Side-chain replacements in a minibinder against a GNAT family acetyltransferase

A lone glutamine stands among the charged and nonpolar side chains of a largely helical, acid-rich patch on the target, a GNAT family N-acetyltransferase from Eubacteriales. The starting design, a minibinder of 77 residues, lays two helices against this patch. All structures and outcomes described here are computed, so each verdict on binding expresses the predicted quality of an interface and rests on no experiment.

Target sequence: MKNNTIEIIEYDKKYKDEYIDLNMKWLLEYGLLEEKDEIIIQNVEREILNKNGKVYLLKKDEKIIGTVALKSSSSDTVEILKLAVDKNFKGLGLGSKLMEKAIKESYELGYKNIVLYTNSKLKAAIGLYEKLGFKKVALDDSHYEEVDIKMVYEVEKFLK

Starting design: MKKSIEEKIEELDEILDDLNSIYKTSKRLLREIDEGEDKEESKELKRAVVSFYAKMVRKLTKKAYEILEELEELLKK

Folding the sequences together gives this model.
Amino acid sequence: MKNNTIEIIEYDKKYKDEYIDLNMKWLLEYGLLEEKDEIIIQNVEREILNKNGKVYLLKKDEKIIGTVALKSSSSDTVEILKLAVDKNFKGLGLGSKLMEKAIKESYELGYKNIVLYTNSKLKAAIGLYEKLGFKKVALDDSHYEEVDIKMVYEVEKFLK
Amino acid sequence: MKKSIEEKIEELDEILDDLNSIYKTSKRLLREIDEGEDKEESKELKRAVVSFYAKMVRKLTKKAYEILEELEELLKK
């Protein structure tokens, strides 16, 4: 029996280097990497998991080909960040699968709003977020120089 | 006091862990770029990796030096 399943799993420390490399590669390629990104990516346990966050990985066979993280902003708002898909696996709807998982988990964790921050250069990602129901809003202080778009999703819409 | 010294030692430990992580990641990325097929893209990517990590290393070593100076002052008292 053949197992070609792509599955979403929770972060496991044995995949840390793959999580790091997936995120670092695209940020470097787009010229969007900042010190804050490096700190959060390299220290995922300290900066995300130990602060009530979650990290989900997309696994194919024994290889990690995608990531997405949830970072708590407040009792009712969570941030989706560090969405990455291996470039050799793009065009297969995998970014959508990761985002749908993140939205579902945000609902189950009791959040009312999901926020994300992105750059206008990342047109495919923005198109995906809009298709999923995220809406552009006024940019607040994101503390990133390379962010120019903030988007919000109201979690109550997940069940519709 | 004693708690302040322990806090600074913890900060130093975190900096040393960060430096080790940066070194390991830079080695993996540079090795992967060398395996790429586009020589000009590889050159630009290598420069970006080295430039970014050199900047991070400079910042982290400066911070570590400042913590060591603070520890020396605390131990004089």
């Amino acid at each position: 029996m053949k197992n070609n399943t792509i599955e979403i799993i929770e972060y496991d420390k044995k995949y840390k280097d793959e999580y790091i490399d997936l995120n670092m590669k695209w940020l470097l390629e787009y010229g969007l990497l900042e010190e804050k990104d490096e700190i959060i990516i390299q220290n995922v346990e300290r900066e995300i998991l130990n602060k009530n966050g979650k990290v989900y990985l997309l696994k194919k066979d024994e290889k990690i080909i995608g990531t997405v993280a949830l970072k708590s902003s407040s009792s009712d708002t969570v941030e989706i960040l560090k969405l990455a898909v291996d470039k050799n696996f793009k065009g297969l709807g995998l970014g959508s699968k990761l985002m749908e998982k993140a939205i579902k988990e945000s609902y189950e964790l009791g959040y009312k709003n999901i926020v994300l921050y992105t750059n206008s250069k990342l047109k495919a990602a923005i198109g995906l977020y809009e298709k999923l129901g995220f809406k552009k809003v006024a940019l607040d202080d994101s503390h990133y120089e390379e962010v120019d778009i903030k988007m919000v999703y109201e979690v109550e819409k997940f069940l519709k | 006091m004693k708690k302040s010294i322990e806090e600074k030692i913890e900060e130093l430990d975190e900096i040393l862990d960060d430096l080790n992580s940066i070194y390991k990641t830079s080695k993996r990325l540079l090795r992967e770029i060398d395996e790429g097929e586009d020589k000009e893209e590889s050159k630009e990517l290598k420069r970006a990796v080295v430039s970014f990590y050199a900047k991070m290393v400079r910042k982290l070593t400066k911070k570590a030096y400042e913590i060591l100076e603070e520890l020396e002052e605390l131990l004089k008292k």

On the binder's first helix, Thr25 hydrogen bonds to that glutamine, target Gln42, while Arg28 and Glu32 form salt bridges. The second helix contributes Leu45, Phe52, Met56 and Lys59. Each candidate carries one replacement in the working design, meaning the best binder up to that point.

1. Replacing threonine 25 with histidine, in the first helix, is predicted to be deleterious. Thr25 rests against target Ile20 as well as bonding to Gln42, whereas the histidine candidate cannot be placed reliably on the target. The ring may be too large for a space that accommodates a short, hydroxyl-bearing side chain. Threonine stays.

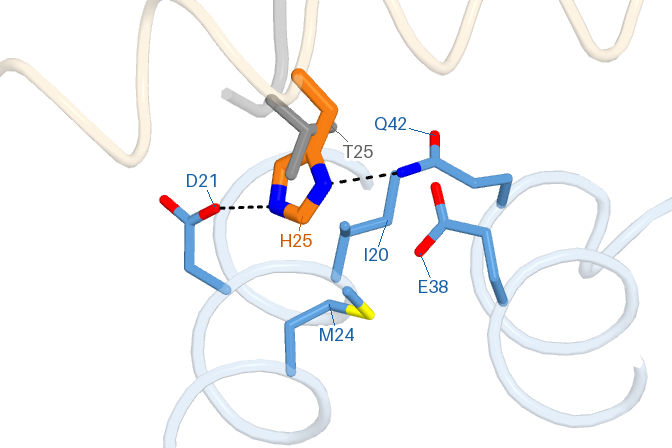
Threonine 25 to histidine near target Ile20, Met24 and Gln42, with the old side chain in gray, the new one in orange and target residues in blue. Dashes in these pictures mark polar contacts in a single prediction; the description keeps to bonds found in a majority of the models.

2. Phenylalanine 52 to tyrosine, in the second helix, is favored by the calculation. Phe52 lies against target Leu33, Glu34 and Glu38. Tyr52 contacts target Met24, Leu28, Leu33 and Glu38, and hydrogen bonds to Glu38 and Gln42. Elsewhere, binder Glu41 gains a salt bridge to target Lys87. Tyrosine probably suits this boundary between nonpolar and polar surface because its ring covers the one while its hydroxyl bonds to the other. Tyr52 enters the working design.

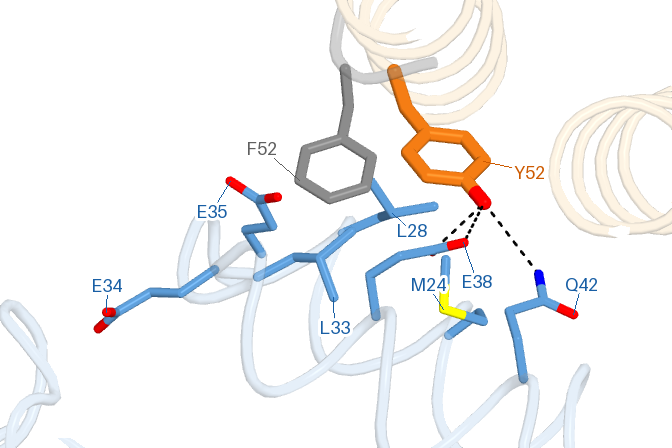
Phenylalanine 52 to tyrosine, with target Met24, Leu28, Leu33, Glu38 and Gln42.

3. Valine 49 to leucine, in the second helix, is expected to hurt. Val49 only grazes target Leu28, while the longer leucine settles against both Met24 and Leu28. Contacts also appear with target Arg46, but binder Thr25 loses its packing against target Ile20, and binder Arg28 and Leu29 lose theirs against target Asp21. The added bulk seems to shift the first helix, costing more than it gains. Valine is retained.

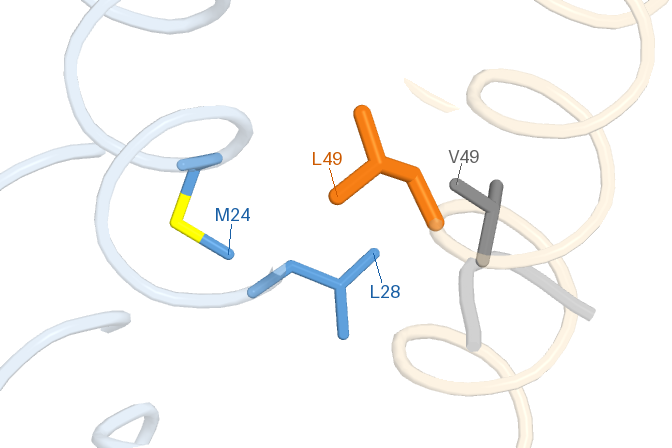
Valine 49 to leucine, beside target Met24 and Leu28.

4. Serine 21 to aspartate, in the first helix, is predicted to be beneficial. The serine hardly reaches target Gln42, whereas the aspartate packs against it. Binder Leu29 gains contact with target Lys25, although Tyr52 gives up its hydrogen bond to the glutamine. Fuller contact with a neutral amide may explain why an acid is acceptable on this acidic target. The working design now includes binder Asp21, which is distinct from the target's own Asp21.

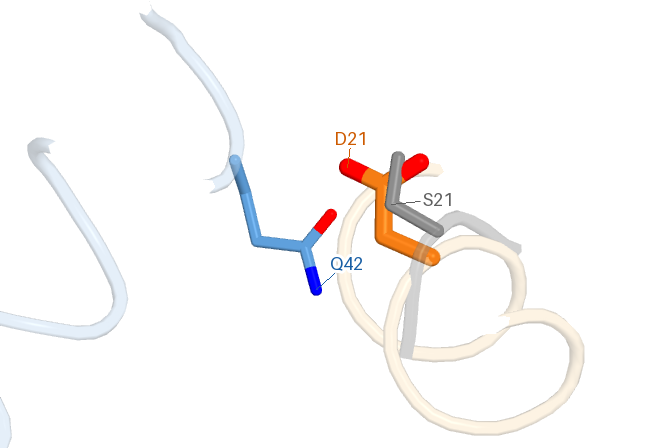
Serine 21 to aspartate, beside target Gln42.

5. Leucine 45 to tyrosine, in the second helix, is strongly disfavored by the calculation. Leu45 lies against target Lys25 and Glu29, whose methylene groups offer some nonpolar surface beneath their charged tips. With tyrosine, no dependable arrangement of the complex emerges. A plausible reading is that a rigid aromatic ring does not fit where the two helices meet. Leucine remains.

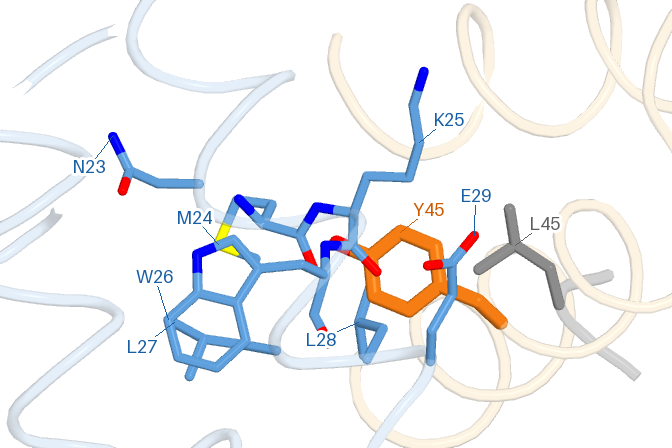
Leucine 45 to tyrosine, with the variant overlaid on the earlier design's pose near target Met24, Lys25, Leu28 and Glu29.

6. Changing arginine 28 to isoleucine, in the first helix, gives a candidate expected to be a much weaker binder. Arg28 packs against target Asp17 and Asp21 and forms salt bridges with both. Isoleucine has neither the reach nor the charge for this, and the binder's position becomes uncertain. The pairing of arginine with these acids probably anchors the helix, and it is kept.

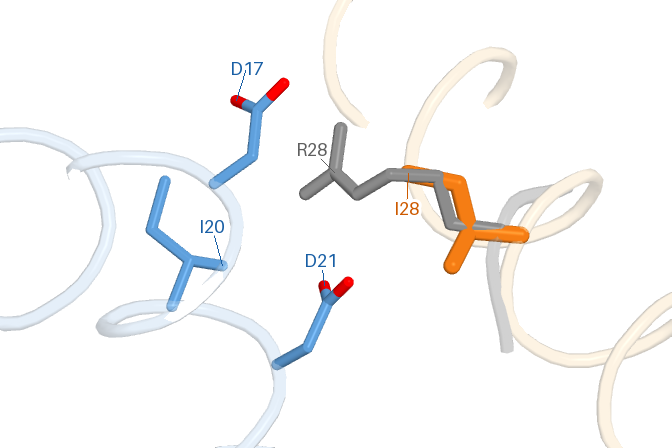
Arginine 28 to isoleucine, with the variant overlaid on the earlier design's pose near target Asp17, Ile20 and Asp21.

7. Aspartate 18 to arginine, in the first helix, is predicted to be highly beneficial. Asp18 makes no consistent contact, but Arg18 lies against target Glu35 and Ile39 and forms salt bridges with Glu35 and Glu38. Its neighbors engage too: binder Glu14 pairs with target Arg46, binder Asp21 gains a backbone hydrogen bond with target Gln42, and binder Ile22 meets target Glu38. Tyr52 loses contact with target Met24. Exchanging a negative charge for a long, positive side chain apparently draws this part of the helix onto the acidic cluster. Arg18 is carried forward.

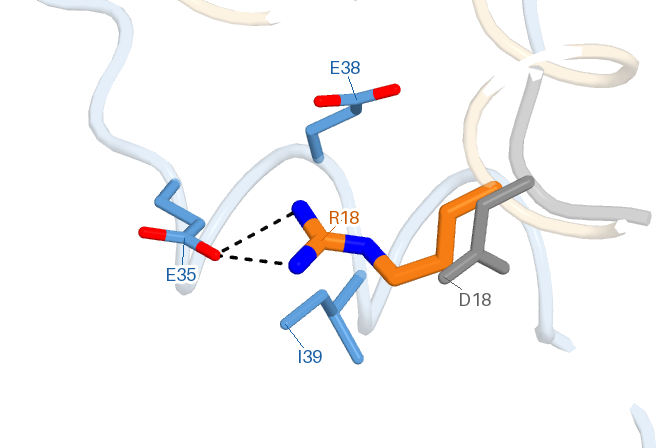
Aspartate 18 to arginine, with target Glu35, Glu38 and Ile39.

8. Leucine 45 to phenylalanine is expected to hurt greatly. Where leucine contacts target Lys25 and Glu29, the ring lies against target Asp21, Met24 and Lys25. Binder Glu32 comes close to the like charge of target Asp21, while binder Glu14 and Asp21 lose their links to target Arg46 and Gln42. Taken with the tyrosine result, this suggests that an aromatic ring here disturbs the seating of the whole binder. The working design keeps Leu45.

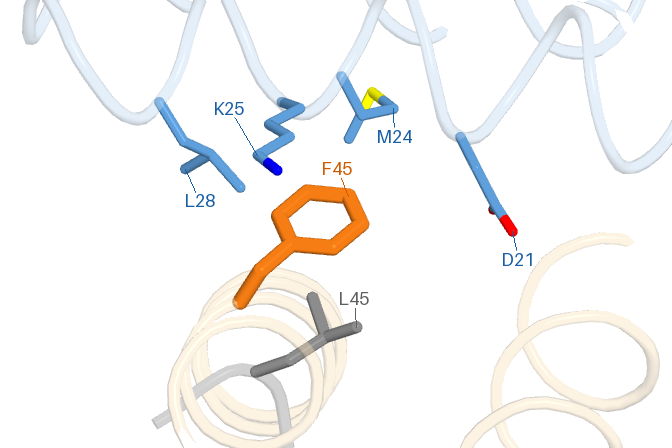
Leucine 45 to phenylalanine, with the old binder overlaid on the new pose near target Asp21, Met24, Lys25 and Leu28.

9. Glutamate 32 to isoleucine, late in the first helix, is predicted to be neutral. A salt bridge to target Lys25 gives way to packing against target Asp21. Binder Leu29 also loses contact with that lysine, and binder Glu14 parts from target Arg46. Either the new packing compensates or the lost contacts contribute little, as is common for exposed salt bridges. The replacement is not adopted.

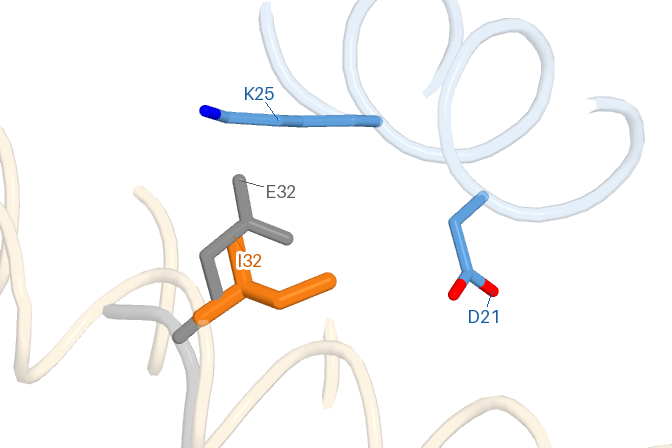
Glutamate 32 to isoleucine, with target Asp21 and Lys25.

10. Glycine 36 to methionine, in the loop between the helices, is neither favored nor disfavored by the calculation. Neither residue makes lasting contact with the target, so the added side chain presumably has nothing to bind. The salt bridge to target Arg46 and the backbone hydrogen bond with target Gln42 disappear without evident cost. Glycine stays.

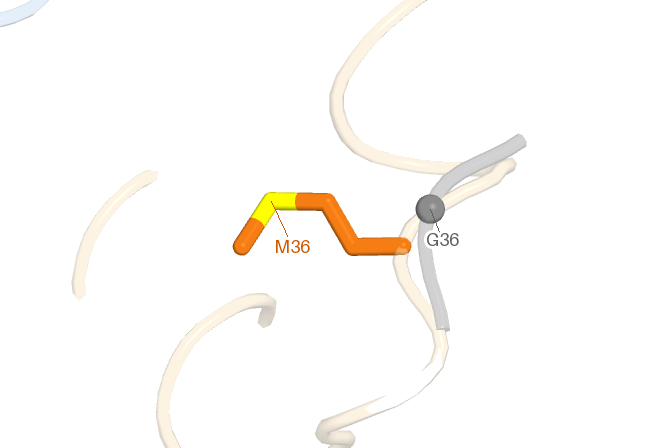
Glycine 36 to methionine, with no target residue close enough to be drawn.

11. With aspartate 34 changed to alanine, near the end of the first helix, the candidate is expected to be a weaker binder. Neither side chain engages the target, so direct contacts do not explain the result. Elsewhere, binder Glu32 approaches target Asp21, binder Arg28 loses its packing against that acid, and the same bonds to target Arg46 and Gln42 lapse. The effect may be indirect, and Asp34 is retained.

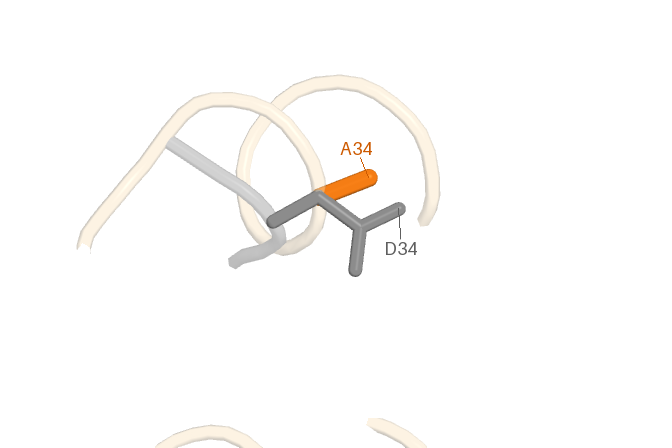
Aspartate 34 to alanine, with no target residue near enough to appear.

12. Isoleucine 22 to alanine, in the first helix, is predicted to be severely deleterious. Ile22 packs against target Glu38, the same glutamate that binder Arg18 and Tyr52 hold. With only a methyl group here, the calculation finds no trustworthy placement for the binder. The branched hydrocarbon probably fills space that supports the surrounding polar contacts. Isoleucine is kept.

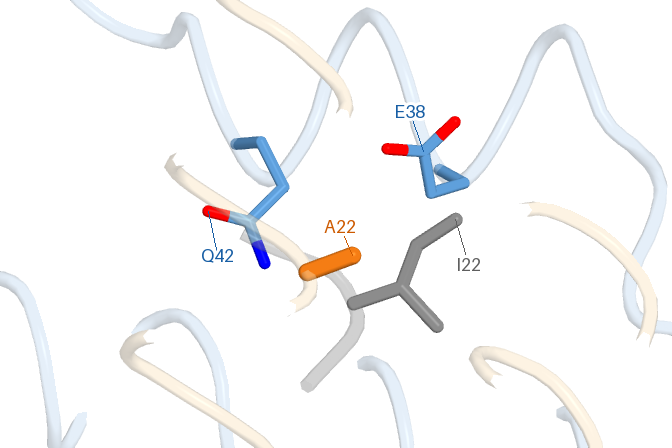
Isoleucine 22 to alanine, beside target Glu38 and Gln42.

13. Glutamate 14 to aspartate, in the first helix, is expected to make little difference. Glu14 forms a salt bridge with target Arg46, whereas aspartate, shorter by a methylene group, has no regular partner. Since no other contact changes, this is fairly direct evidence that the bridge adds little to the prediction. The working design keeps Glu14.

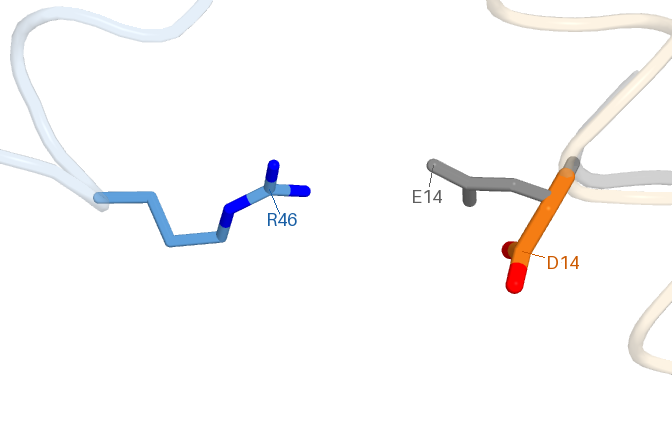
Glutamate 14 to aspartate, beside target Arg46.

14. Isoleucine 22 to arginine is heavily disfavored by the calculation. In place of isoleucine's packing against target Glu38, there is no well-defined complex. A nearby acid is thus no guarantee that arginine will help. As the alanine result also suggests, size and shape seem to govern this position, and Ile22 remains.

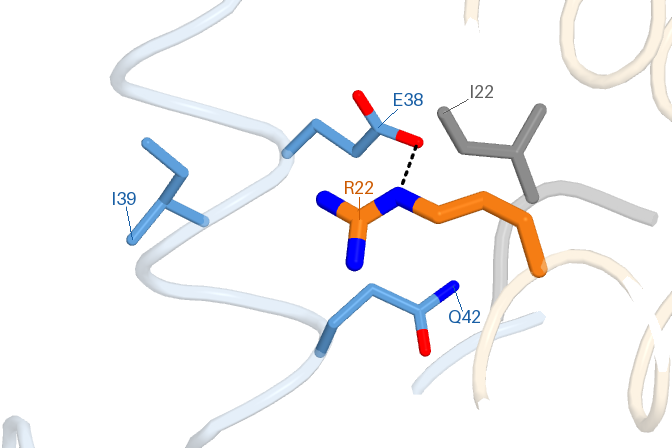
Isoleucine 22 to arginine, with target Glu38, Ile39 and Gln42.

15. Threonine 25 to aspartate is expected to hurt. In the working design, Thr25 touches target Ile20 and Met24 and hydrogen bonds to Gln42. Aspartate loses these contacts and sits near the like charge of target Asp17, while binder Ile22 leaves target Glu38. Both replacements at this position suggest a need for threonine's compact combination of methyl and hydroxyl, with charge repulsion a likely extra penalty here. Threonine is retained.

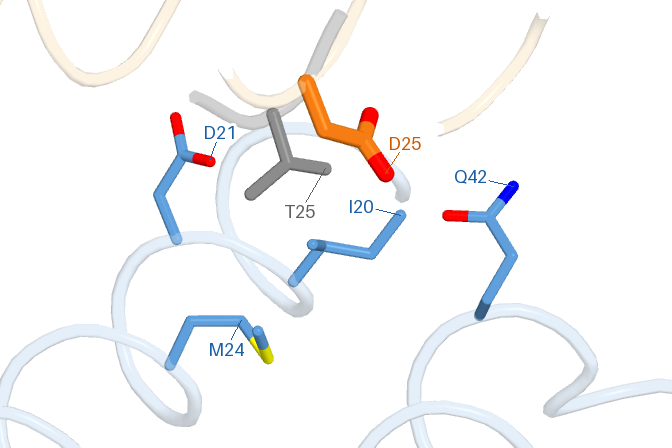
Threonine 25 to aspartate, with target Ile20, Asp21, Met24 and Gln42.

16. Glutamate 32 to glycine is predicted to be neutral. Removing the side chain abolishes the salt bridge to target Lys25 and puts nothing in its place, and binder Glu14 again separates from target Arg46. Because glycine offers no compensating packing, the lysine bridge appears to be dispensable. The working design is unchanged.

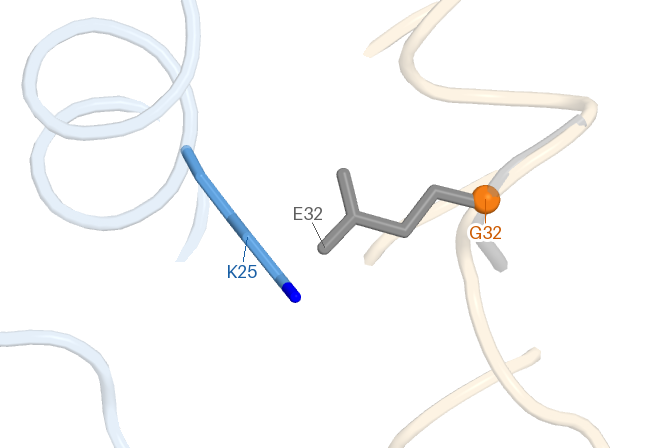
Glutamate 32 to glycine, beside target Lys25.

17. Isoleucine 22 to histidine yields a candidate expected to be a far weaker binder. Histidine preserves the packing against target Glu38 and even adds a hydrogen bond to it. However, binder Asp21 loses its hold on target Gln42, binder Thr25 leaves target Ile20, and binder Glu32 nears target Asp21. The local gain seems to come at the expense of the helix's overall fit. Isoleucine stays, its nonpolar shape apparently unmatched by alanine, arginine or histidine.

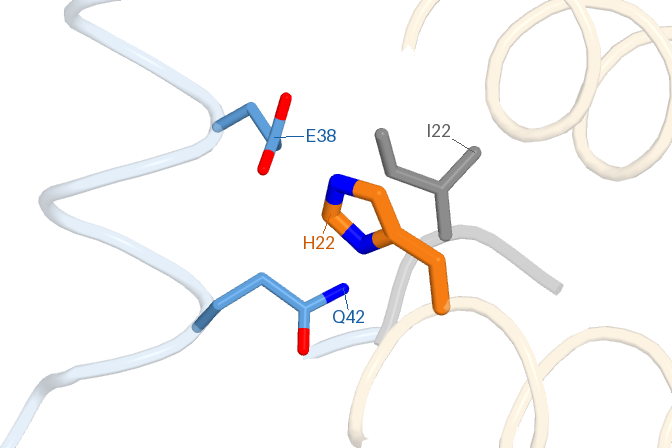
Isoleucine 22 to histidine, with target Glu38 and Gln42.

18. Glutamate 32 to aspartate is predicted to be strongly deleterious. Glutamate reaches target Lys25, but with the shorter acid the binder has no reliable position. Loss of the salt bridge is an insufficient explanation, since isoleucine and glycine lose it harmlessly. A charge held closer to the backbone might be repelled by target Asp21 without reaching the lysine, though no modelled contact establishes this. Glu32 is kept.

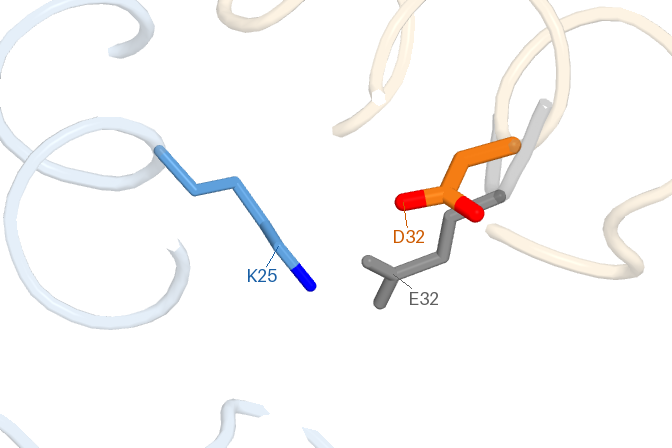
Glutamate 32 to aspartate, with the variant overlaid on the earlier design's pose near target Lys25.

The best design overall is candidate 7, which combines phenylalanine 52 to tyrosine, serine 21 to aspartate and aspartate 18 to arginine. Its interface is modelled with confidence, and it is expected to be a much stronger binder than the starting design.

Final design: MKKSIEEKIEELDEILDRLNDIYKTSKRLLREIDEGEDKEESKELKRAVVSYYAKMVRKLTKKAYEILEELEELLKK

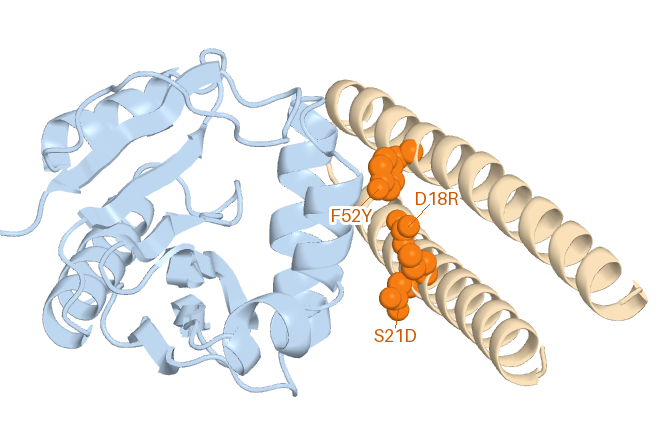
The final complex, with the target in pale blue, the binder in pale orange and the side chains that differ from the start as orange spheres.

The predictions favor a binder that meets the target's acidic clusters with long, positive side chains: Arg18 for target Glu35 and Glu38, and Arg28 for target Asp17 and Asp21. Between these anchors, they favor aspartate at binder position 21 against target Gln42, nonpolar isoleucine at 22 against target Glu38, and compact threonine at 25 touching target Ile20, Met24 and Gln42. On the second helix, the preferred residues are tyrosine at 52, which both packs and hydrogen bonds, leucine at 45 and the small valine at 49. The outlying salt bridges from binder Glu14 and Glu32 appear to matter little.

The calculation argues against aromatic rings at binder position 45, the longer leucine at 49, loss of the arginine at 28, histidine at 25, aspartate at 25 or 32, and very small or polar residues at 22. On this surface, an added contact tends to be disfavored when it unseats the first helix from its partners.